# Fitting a nanobody to a universal stress protein

How can a binder cover an oily surface while also satisfying the charges around it? This site on a universal stress protein from Planctomycetales poses that problem, with phenylalanine and methionine lying among arginine, lysine and aspartate.

Target sequence: MGLIQKVLVPTDFSTNADKALEFAMTLAASCQASLHLLYVDDDPLLNSPTTSEDFRAKFEDRMASTLASLLDDEHRRSLRTEYAVARGDAAMEIVDYAAEHEIDLIVVGTKGRSSIADILLGSVANKVVHKAKCPVVTVRP

Starting nanobody: EVQLVESGGGVVQPGGSLRLSCVASRIDLRLRITAWYRQTPGNQRDWLATILDDGSIAYADSVKGRFTVSRDNAKNTVYLQMNSLRPEDTALYYCRDIERGYWGQGTLVTVSS

The predicted pose of the binder on its target:
């Protein structure tokens, strides 16, 4: 864990995701690490074959701006940040992004609805924990 | 705080039409991405259409040609005009502010044969 230089925070703009982001911003600042924010659109909007390329580009640009707005002014000025919008299966896109960008730590929020194990996770977070090649931190609400 | 309120649902015969409204408070829909969804009991919400802040619109294949989205900026309202309704269109209809994930309470549409 002594080589944390890139932190990934996937978000669906939920309250749980906001709490994970708050933790990740503090951690990245403490480690002088860059922060990667990722939104994965698993909605058919971006996957529809009839959606124009222009519409997709506008949507992605707007969502990237929304990601940037999640940081307060201090962190926006002081943290190196990357914003990405992907489409597809959320867990797989998160894992693929982490591998492609050599992410050192993934920070995710949890959902408290699984009864499978002592570490109760939502379906996306659970898949990320099992498939990621780097450490994963789960942030409880 | 932020509220989205759907209205205009009701009972209609097959082939009929309804116009749903999504009225927002404390956010300006001219500056937001708004989408329409529907849900039947026990199923996930299905996406129907999205309107961008610049007025560009995309539709799901299942409703293209029958449903139309529009926005009235003076009333801070997004509409879903539903034509040629079928029994399978029976659902609870929601609007959503995509950028922050706010949902309305839903309005019920029943298409009875």
């Amino acid at each position: 864990m002594g080589l944390i230089q890139k932190v990934l925070v996937p978000t669906d703009f939920s309250t749980n995701a906001d709490k994970a982001l708050e933790f990740a911003m503090t951690l990245a600042a403490s480690c002088q690490a860059s922060l990667h924010l990722l939104y994965v659109d698993d909605d058919p909007l971006l996957n529809s074959p009839t959606t124009s390329e222009d519409f997709r580009a506008k949507f992605e640009d707007r969502m990237a701006s929304t990601l940037a707005s999640l940081l307060d002014d201090e962190h926006r000025r002081s943290l190196r940040t990357e914003y990405a919008v992907a489409r597809g299966d959320a867990a797989m896109e998160i894992v693929d992004y982490a591998a492609e960008h050599e992410i050192d730590l993934i920070v995710v929020g949890t959902k408290g609805r699984s009864s499978i194990a002592d570490i109760l996770l939502g379906s996306v977070a659970n898949k990320v924990v099992h498939k990621a090649k780097c450490p994963v931190v789960t942030v409880r609400p | 705080e932020v509220q989205l309120v759907e209205s205009g649902g009701g009972v209609v015969q097959p082939g009929g039409s309804l116009r749903l409204s999504c009225v927002a408070s404390r956010i300006d829909l001219r500056l937001r991405i708004t989408a329409w969804y529907r849900q039947t009991p026990g199923n996930q919400r299905d996406w129907l259409a999205t309107i961008l802040d610049d007025g560009s619109i995309a539709y799901a294949d299942s409703v293209k040609g029958r449903f139309t989205v529009s926005r009235d900026n003076a009333k801070n309202t997004v509409y879903l005009q539903m034509n040629s309704l079928r029994p399978e269109d029976t659902a609870l209809y929601y609007c959503r502010d995509i950028e922050r994930g706010y949902w309305g309470q839903g309005t019920l549409v029943t298409v009875s044969s």

Residues are numbered sequentially along each chain, without an antibody numbering scheme, and CDR1 to CDR3 are the nanobody's binding loops. All structures and binding changes here are computed predictions, not observations.

At the start, the nanobody's CDR2 lies against target F55 and K58, while CDR1 and CDR3 meet target F59 and R62. Framework residues Y37 and W47 touch target D43. Every substitution is in the nanobody, and each mutant is made from, and compared with, the best design so far.

## 1. L31S + G101N

Problem: What happens when L31S in CDR1 and G101N in CDR3 add polar side chains?

Solution: The pair is predicted to stabilize the complex, and both are kept. Position 31 holds its backbone hydrogen bond to target R62. Where glycine had no steady contact, N101 bonds to the backbone of target D12 and rests on target F13. Nearby, binder E99 gains a hydrogen bond to target T66, and binder R100 a salt bridge to target D18. This mutant alone cannot apportion the credit.

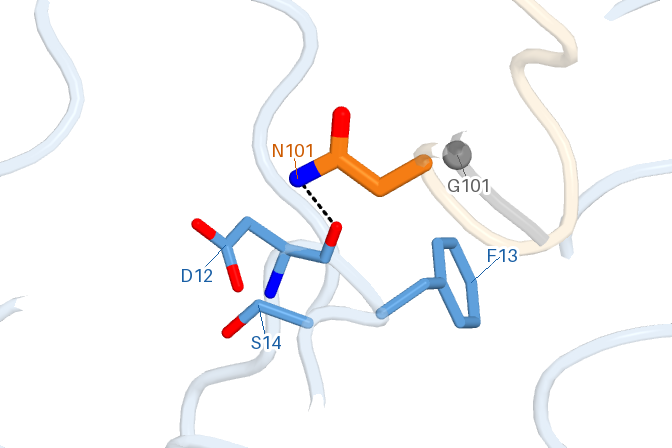
G101N beside target D12, F13 and S14, with the old side chain gray, the new one orange and target residues blue. Throughout, dashed lines are the polar contacts of just the one model drawn; the text counts only contacts that most of the models share.

## 2. I57L

Problem: Does moving a side-chain branch in CDR2, with I57L, matter?

Solution: Predicted binding is about the same, so I57 stays. Either residue only grazes target F55, which probably leaves its shape with little influence. The salt bridge from binder R100 to target D18 disappears without evident cost.

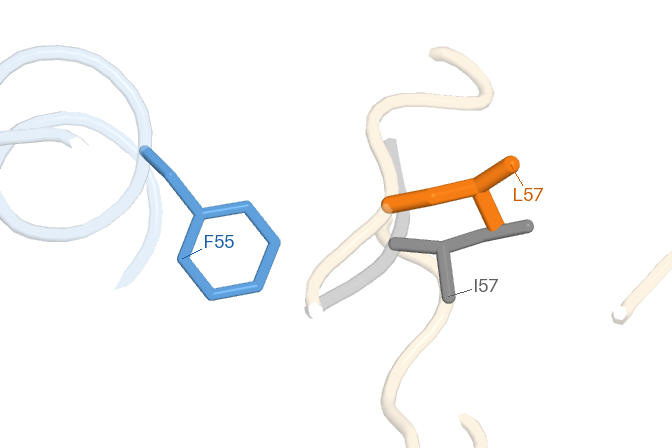
I57L near target F55.

## 3. E99D

Problem: E99D shortens a CDR3 acid by one carbon. How does the complex respond?

Solution: The mutant is predicted to bind better and becomes the best design so far. Aspartate gives up glutamate's packing against target R62 but retains the salt bridge to it and the hydrogen bond to target T66. Binder I33 now reaches target M63, and binder N101 touches target S14. The shorter, less flexible acid may make the same polar bonds while letting its neighbours settle closer.

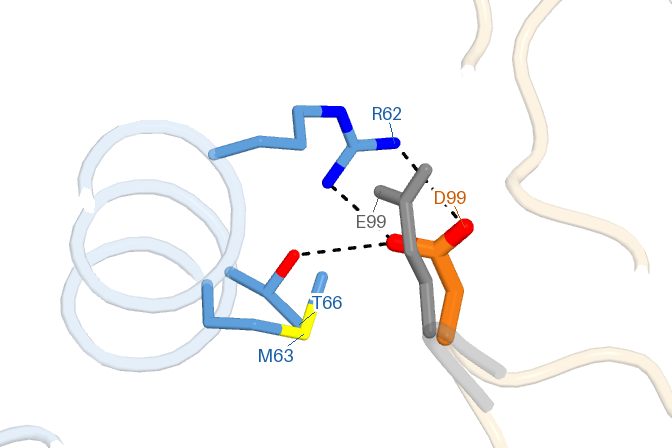
E99D with target R62, M63 and T66.

## 4. L52Q + R100A

Problem: What follows from combining L52Q in CDR2 with R100A in CDR3?

Solution: Predicted binding is much weaker, and both are discarded. L52 had lain against target F55 and K58, while R100 bonded to target D18 and the backbone of F13. The mutant cannot be placed reliably on the target, so its contacts are unknown. Losing either the nonpolar leucine or the charged arginine, or both, could be responsible.

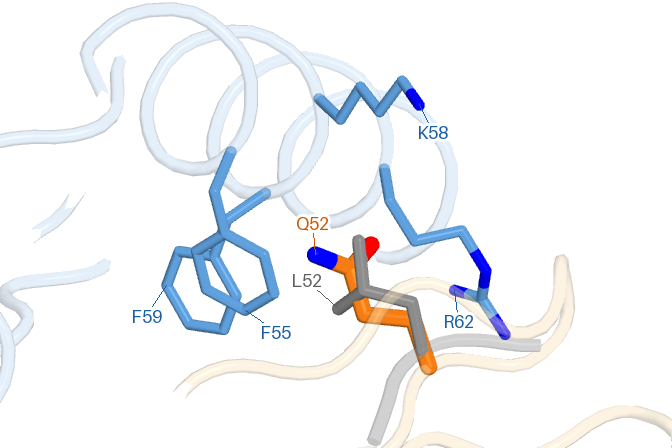
The L52Q variant laid onto the earlier design's pose, with target F55, K58, F59 and R62.

## 5. T50F + I98Y

Problem: How do two aromatic rings fare, T50F in CDR2 and I98Y in CDR3?

Solution: They are predicted to destabilize the complex greatly, and neither is kept. Binder position 50 extends its contact from target F55 to L45 and F59, and position 98 adds target F59 to M63. However, binder I33 loses target M63 and binder N101 loses target S14. The rings may crowd the interface, though their effects cannot be separated.

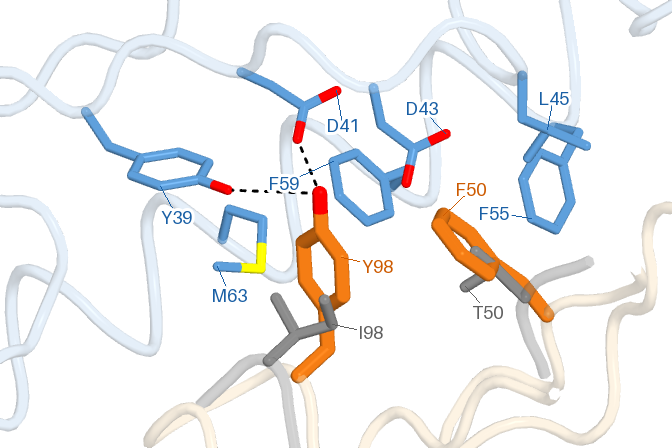
T50F + I98Y with target L45, F55, F59 and M63 among the residues drawn.

## 6. N101G

Problem: N101G returns a CDR3 position to glycine. What does that do?

Solution: This mutant is predicted to bind worse, so N101 remains. Asparagine hydrogen-bonded to target D12 and touched S14, whereas glycine only brushes target F13. Binder R96 also ends up near the like-charged target R113. Made alone, this reversal suggests that asparagine contributed to the first mutant's gain, probably by anchoring CDR3 to the target loop.

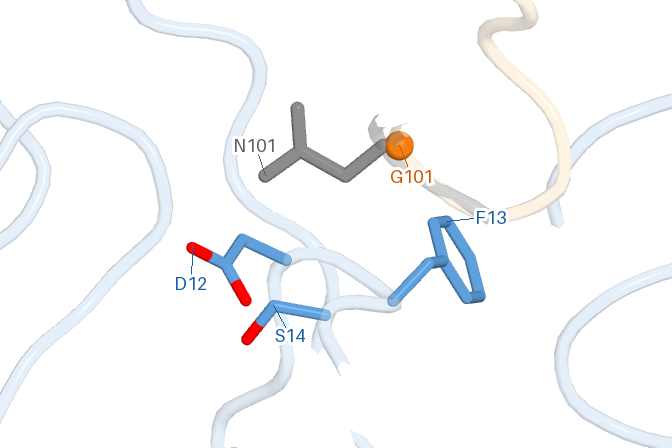
N101G beside target D12, F13 and S14.

## 7. S31D

Problem: What does a negative charge in CDR1, from S31D, change?

Solution: Predicted binding is essentially unchanged, and S31 stays. Aspartate makes the same backbone hydrogen bond to target R62 that serine and leucine made. A bond through the main chain likely explains why the side chain matters little here.

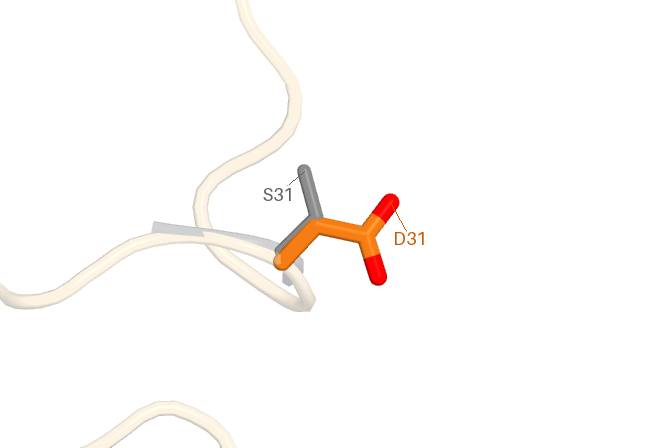
S31D, with no target residue close enough to be drawn.

## 8. I33E

Problem: I33E exchanges a hydrocarbon side chain in CDR1 for an acid. What is the result?

Solution: The substitution is predicted to destabilize the complex severely and is dropped. Like isoleucine, glutamate lies against target R62 and M63, and it even adds a salt bridge to R62. That bridge probably cannot repay the cost of stripping water from a charge beside methionine, especially as binder D53 and D99 already pair with this arginine.

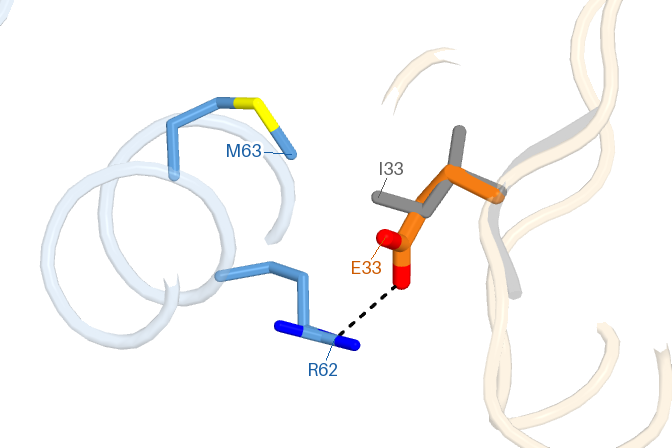
I33E with target R62 and M63.

## 9. A58R

Problem: What if A58R puts a long, positive side chain into CDR2?

Solution: The mutant is predicted to bind far worse, so A58 stays. Alanine simply rested on target F55. Arginine also touches target T51 and hydrogen-bonds to target S48, T50 and T51. Across the interface, though, binder N101 loses its bond to the target D12 backbone, and binder I33 leaves target M63. The added bulk may disturb how the whole nanobody sits.

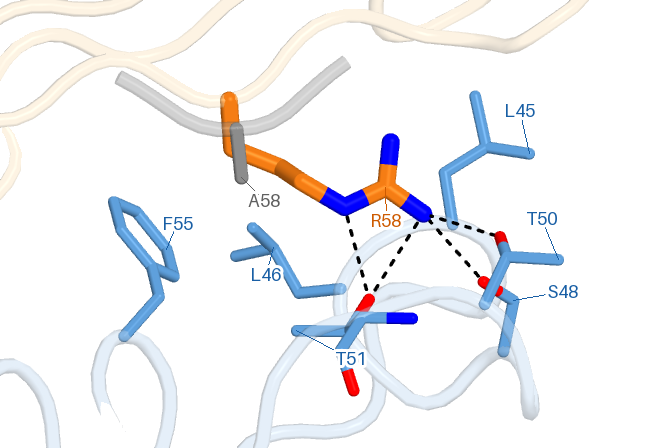
A58R with target S48, T50, T51 and F55.

## 10. L52F

Problem: L52F enlarges a nonpolar CDR2 residue. How does the design fare?

Solution: Predicted binding is much weaker, and leucine is retained. The ring adds target F59 to leucine's contacts with F55 and K58, but the nanobody shifts. Binder S56 loses both its packing on target F55 and its hydrogen bond to K58. Phenylalanine seems to fit only by displacing its neighbours.

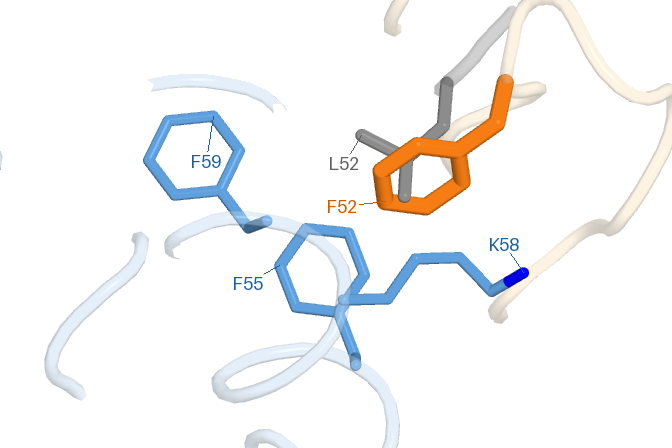
L52F with target F55, K58 and F59.

## 11. I33V

Problem: What is the effect of trimming one carbon from CDR1 with I33V?

Solution: The substitution is predicted to stabilize the complex and is carried forward. Valine still touches target R62 and M63, while binder L52 gains target F59 and binder N101 gains target F13. Binder R100 loses its bond to the F13 backbone. Taken with I33E, this suggests that the spot suits a compact, uncharged side chain.

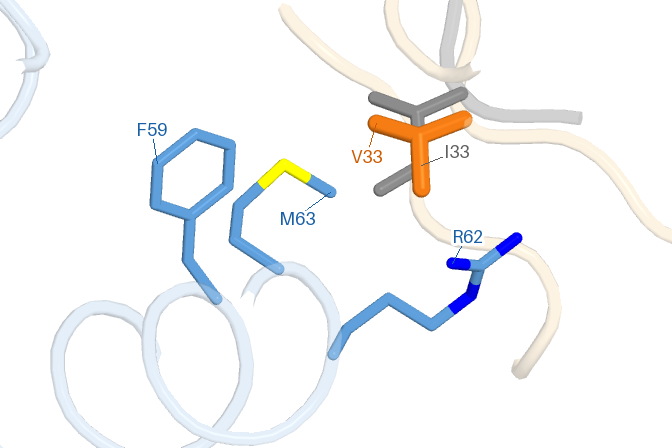
I33V with target F59, R62 and M63.

## 12. D99E

Problem: With V33 in place, what does restoring the longer CDR3 acid through D99E do?

Solution: Predicted binding is weaker, so D99 stays. Glutamate keeps the salt bridge to target R62 and the hydrogen bond to T66, and adds packing against R62 and M63. The contacts do not explain the loss, but the preference for aspartate now holds in both directions.

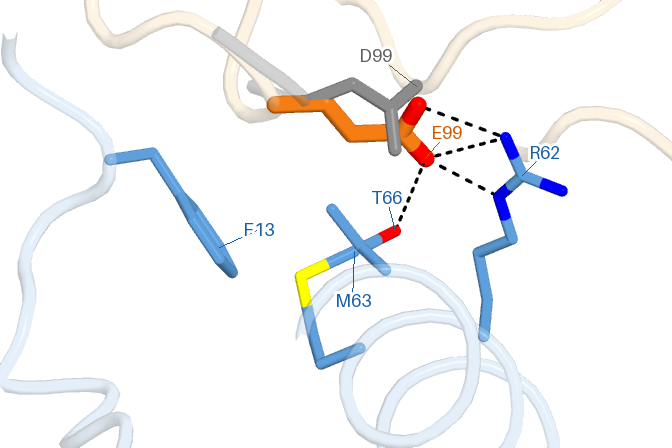
D99E with target F13, R62, M63 and T66.

## 13. D53L + A58M

Problem: How does CDR2 take two hydrophobic substitutions, D53L + A58M?

Solution: The pair is predicted to bind worse and is set aside. L53 still touches target R62 but cannot form aspartate's salt bridge. M58 reaches beyond target F55 to L45 and T51, while binder D61 loses its hydrogen bond to target T50. The missing charge, the extra bulk or both may be at fault.

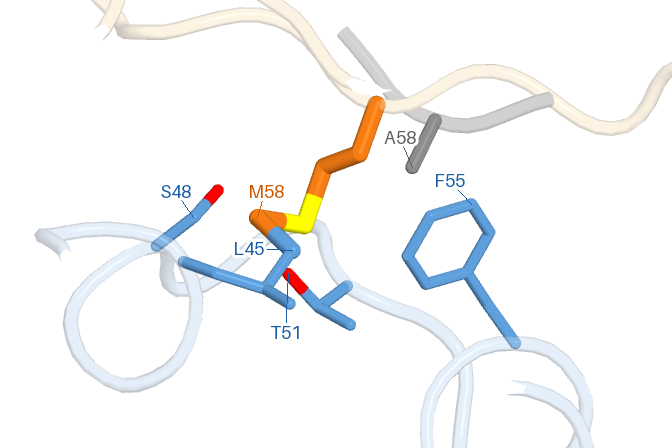
A58M with target L45, S48, T51 and F55.

## 14. D99Y

Problem: What happens when D99Y gives CDR3 a hydroxyl-bearing ring in place of an acid?

Solution: It is predicted to destabilize the complex sharply, and D99 remains. Tyrosine leans on target R62 and M63 but forms neither the salt bridge to R62 nor the hydrogen bond to T66. Binder S31 also loses its backbone bond to R62, suggesting that the ring upsets the arginine's surroundings.

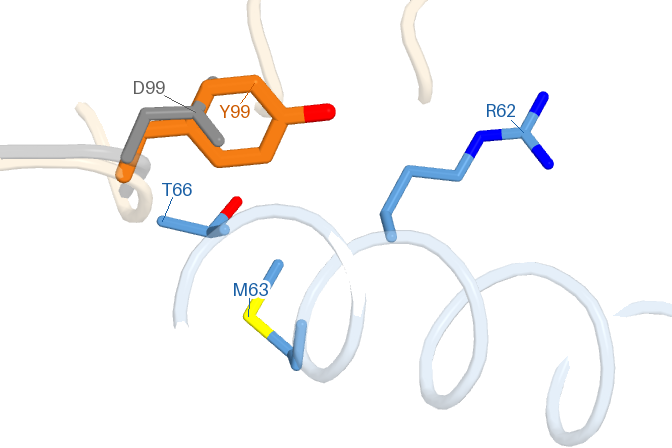
D99Y with target R62, M63 and T66.

## 15. D99F

Problem: And what of D99F, a ring without the hydroxyl?

Solution: This mutant is predicted to bind far worse and is not kept. Phenylalanine touches target F13, F59, R62, M63 and T66, yet aspartate's polar bonds vanish, as does the backbone bond from binder S31. Binder D54 picks up a salt bridge to target R62, apparently too little to compensate. Broad contact seems a poor replacement for a short acid here.

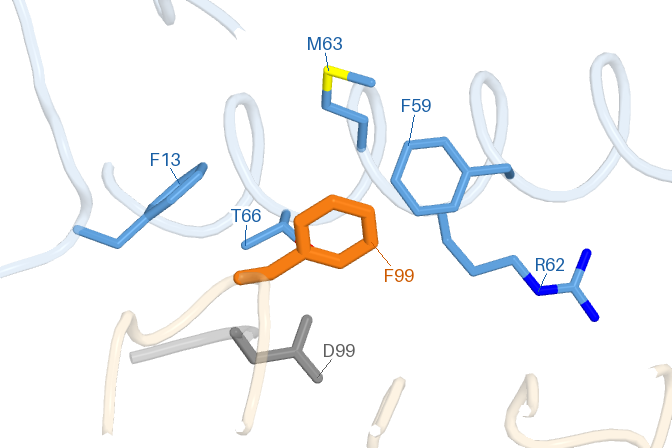
D99F with target F13, F59, R62, M63 and T66.

## What this target wants

The best design overall carries L31S + I33V + E99D + G101N. Its predicted binding is much stronger than that of the start, and its interface is modelled with confidence.

Final nanobody: EVQLVESGGGVVQPGGSLRLSCVASRIDLRSRVTAWYRQTPGNQRDWLATILDDGSIAYADSVKGRFTVSRDNAKNTVYLQMNSLRPEDTALYYCRDIDRNYWGQGTLVTVSS

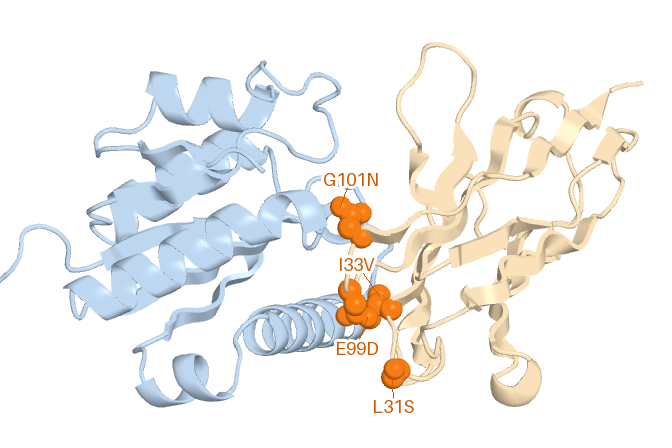
The final complex, with the target pale blue, the binder pale orange and the side chains that differ from the start as orange spheres.

The predictions favor a short acid at binder position 99, pairing with target R62 and T66, and a compact nonpolar residue at 33, against target R62 and M63. They also favor asparagine over glycine at 101, facing target D12, F13 and S14. Binder positions 31 and 57 tolerate the single substitutions tried.

Around target F55, the predictions favor keeping the modest size of binder L52 and A58. Binder D53, D54 and R100 supply salt bridges to target R62, K58 and D18, respectively, although none is tested alone.

The changes to avoid are an acid at binder position 33, arginine at 58, rings at 52 or 99, and the paired rings at 50 and 98. Each adds contacts yet weakens predicted binding, so this site appears to reward side chains that fit without disturbing their neighbours.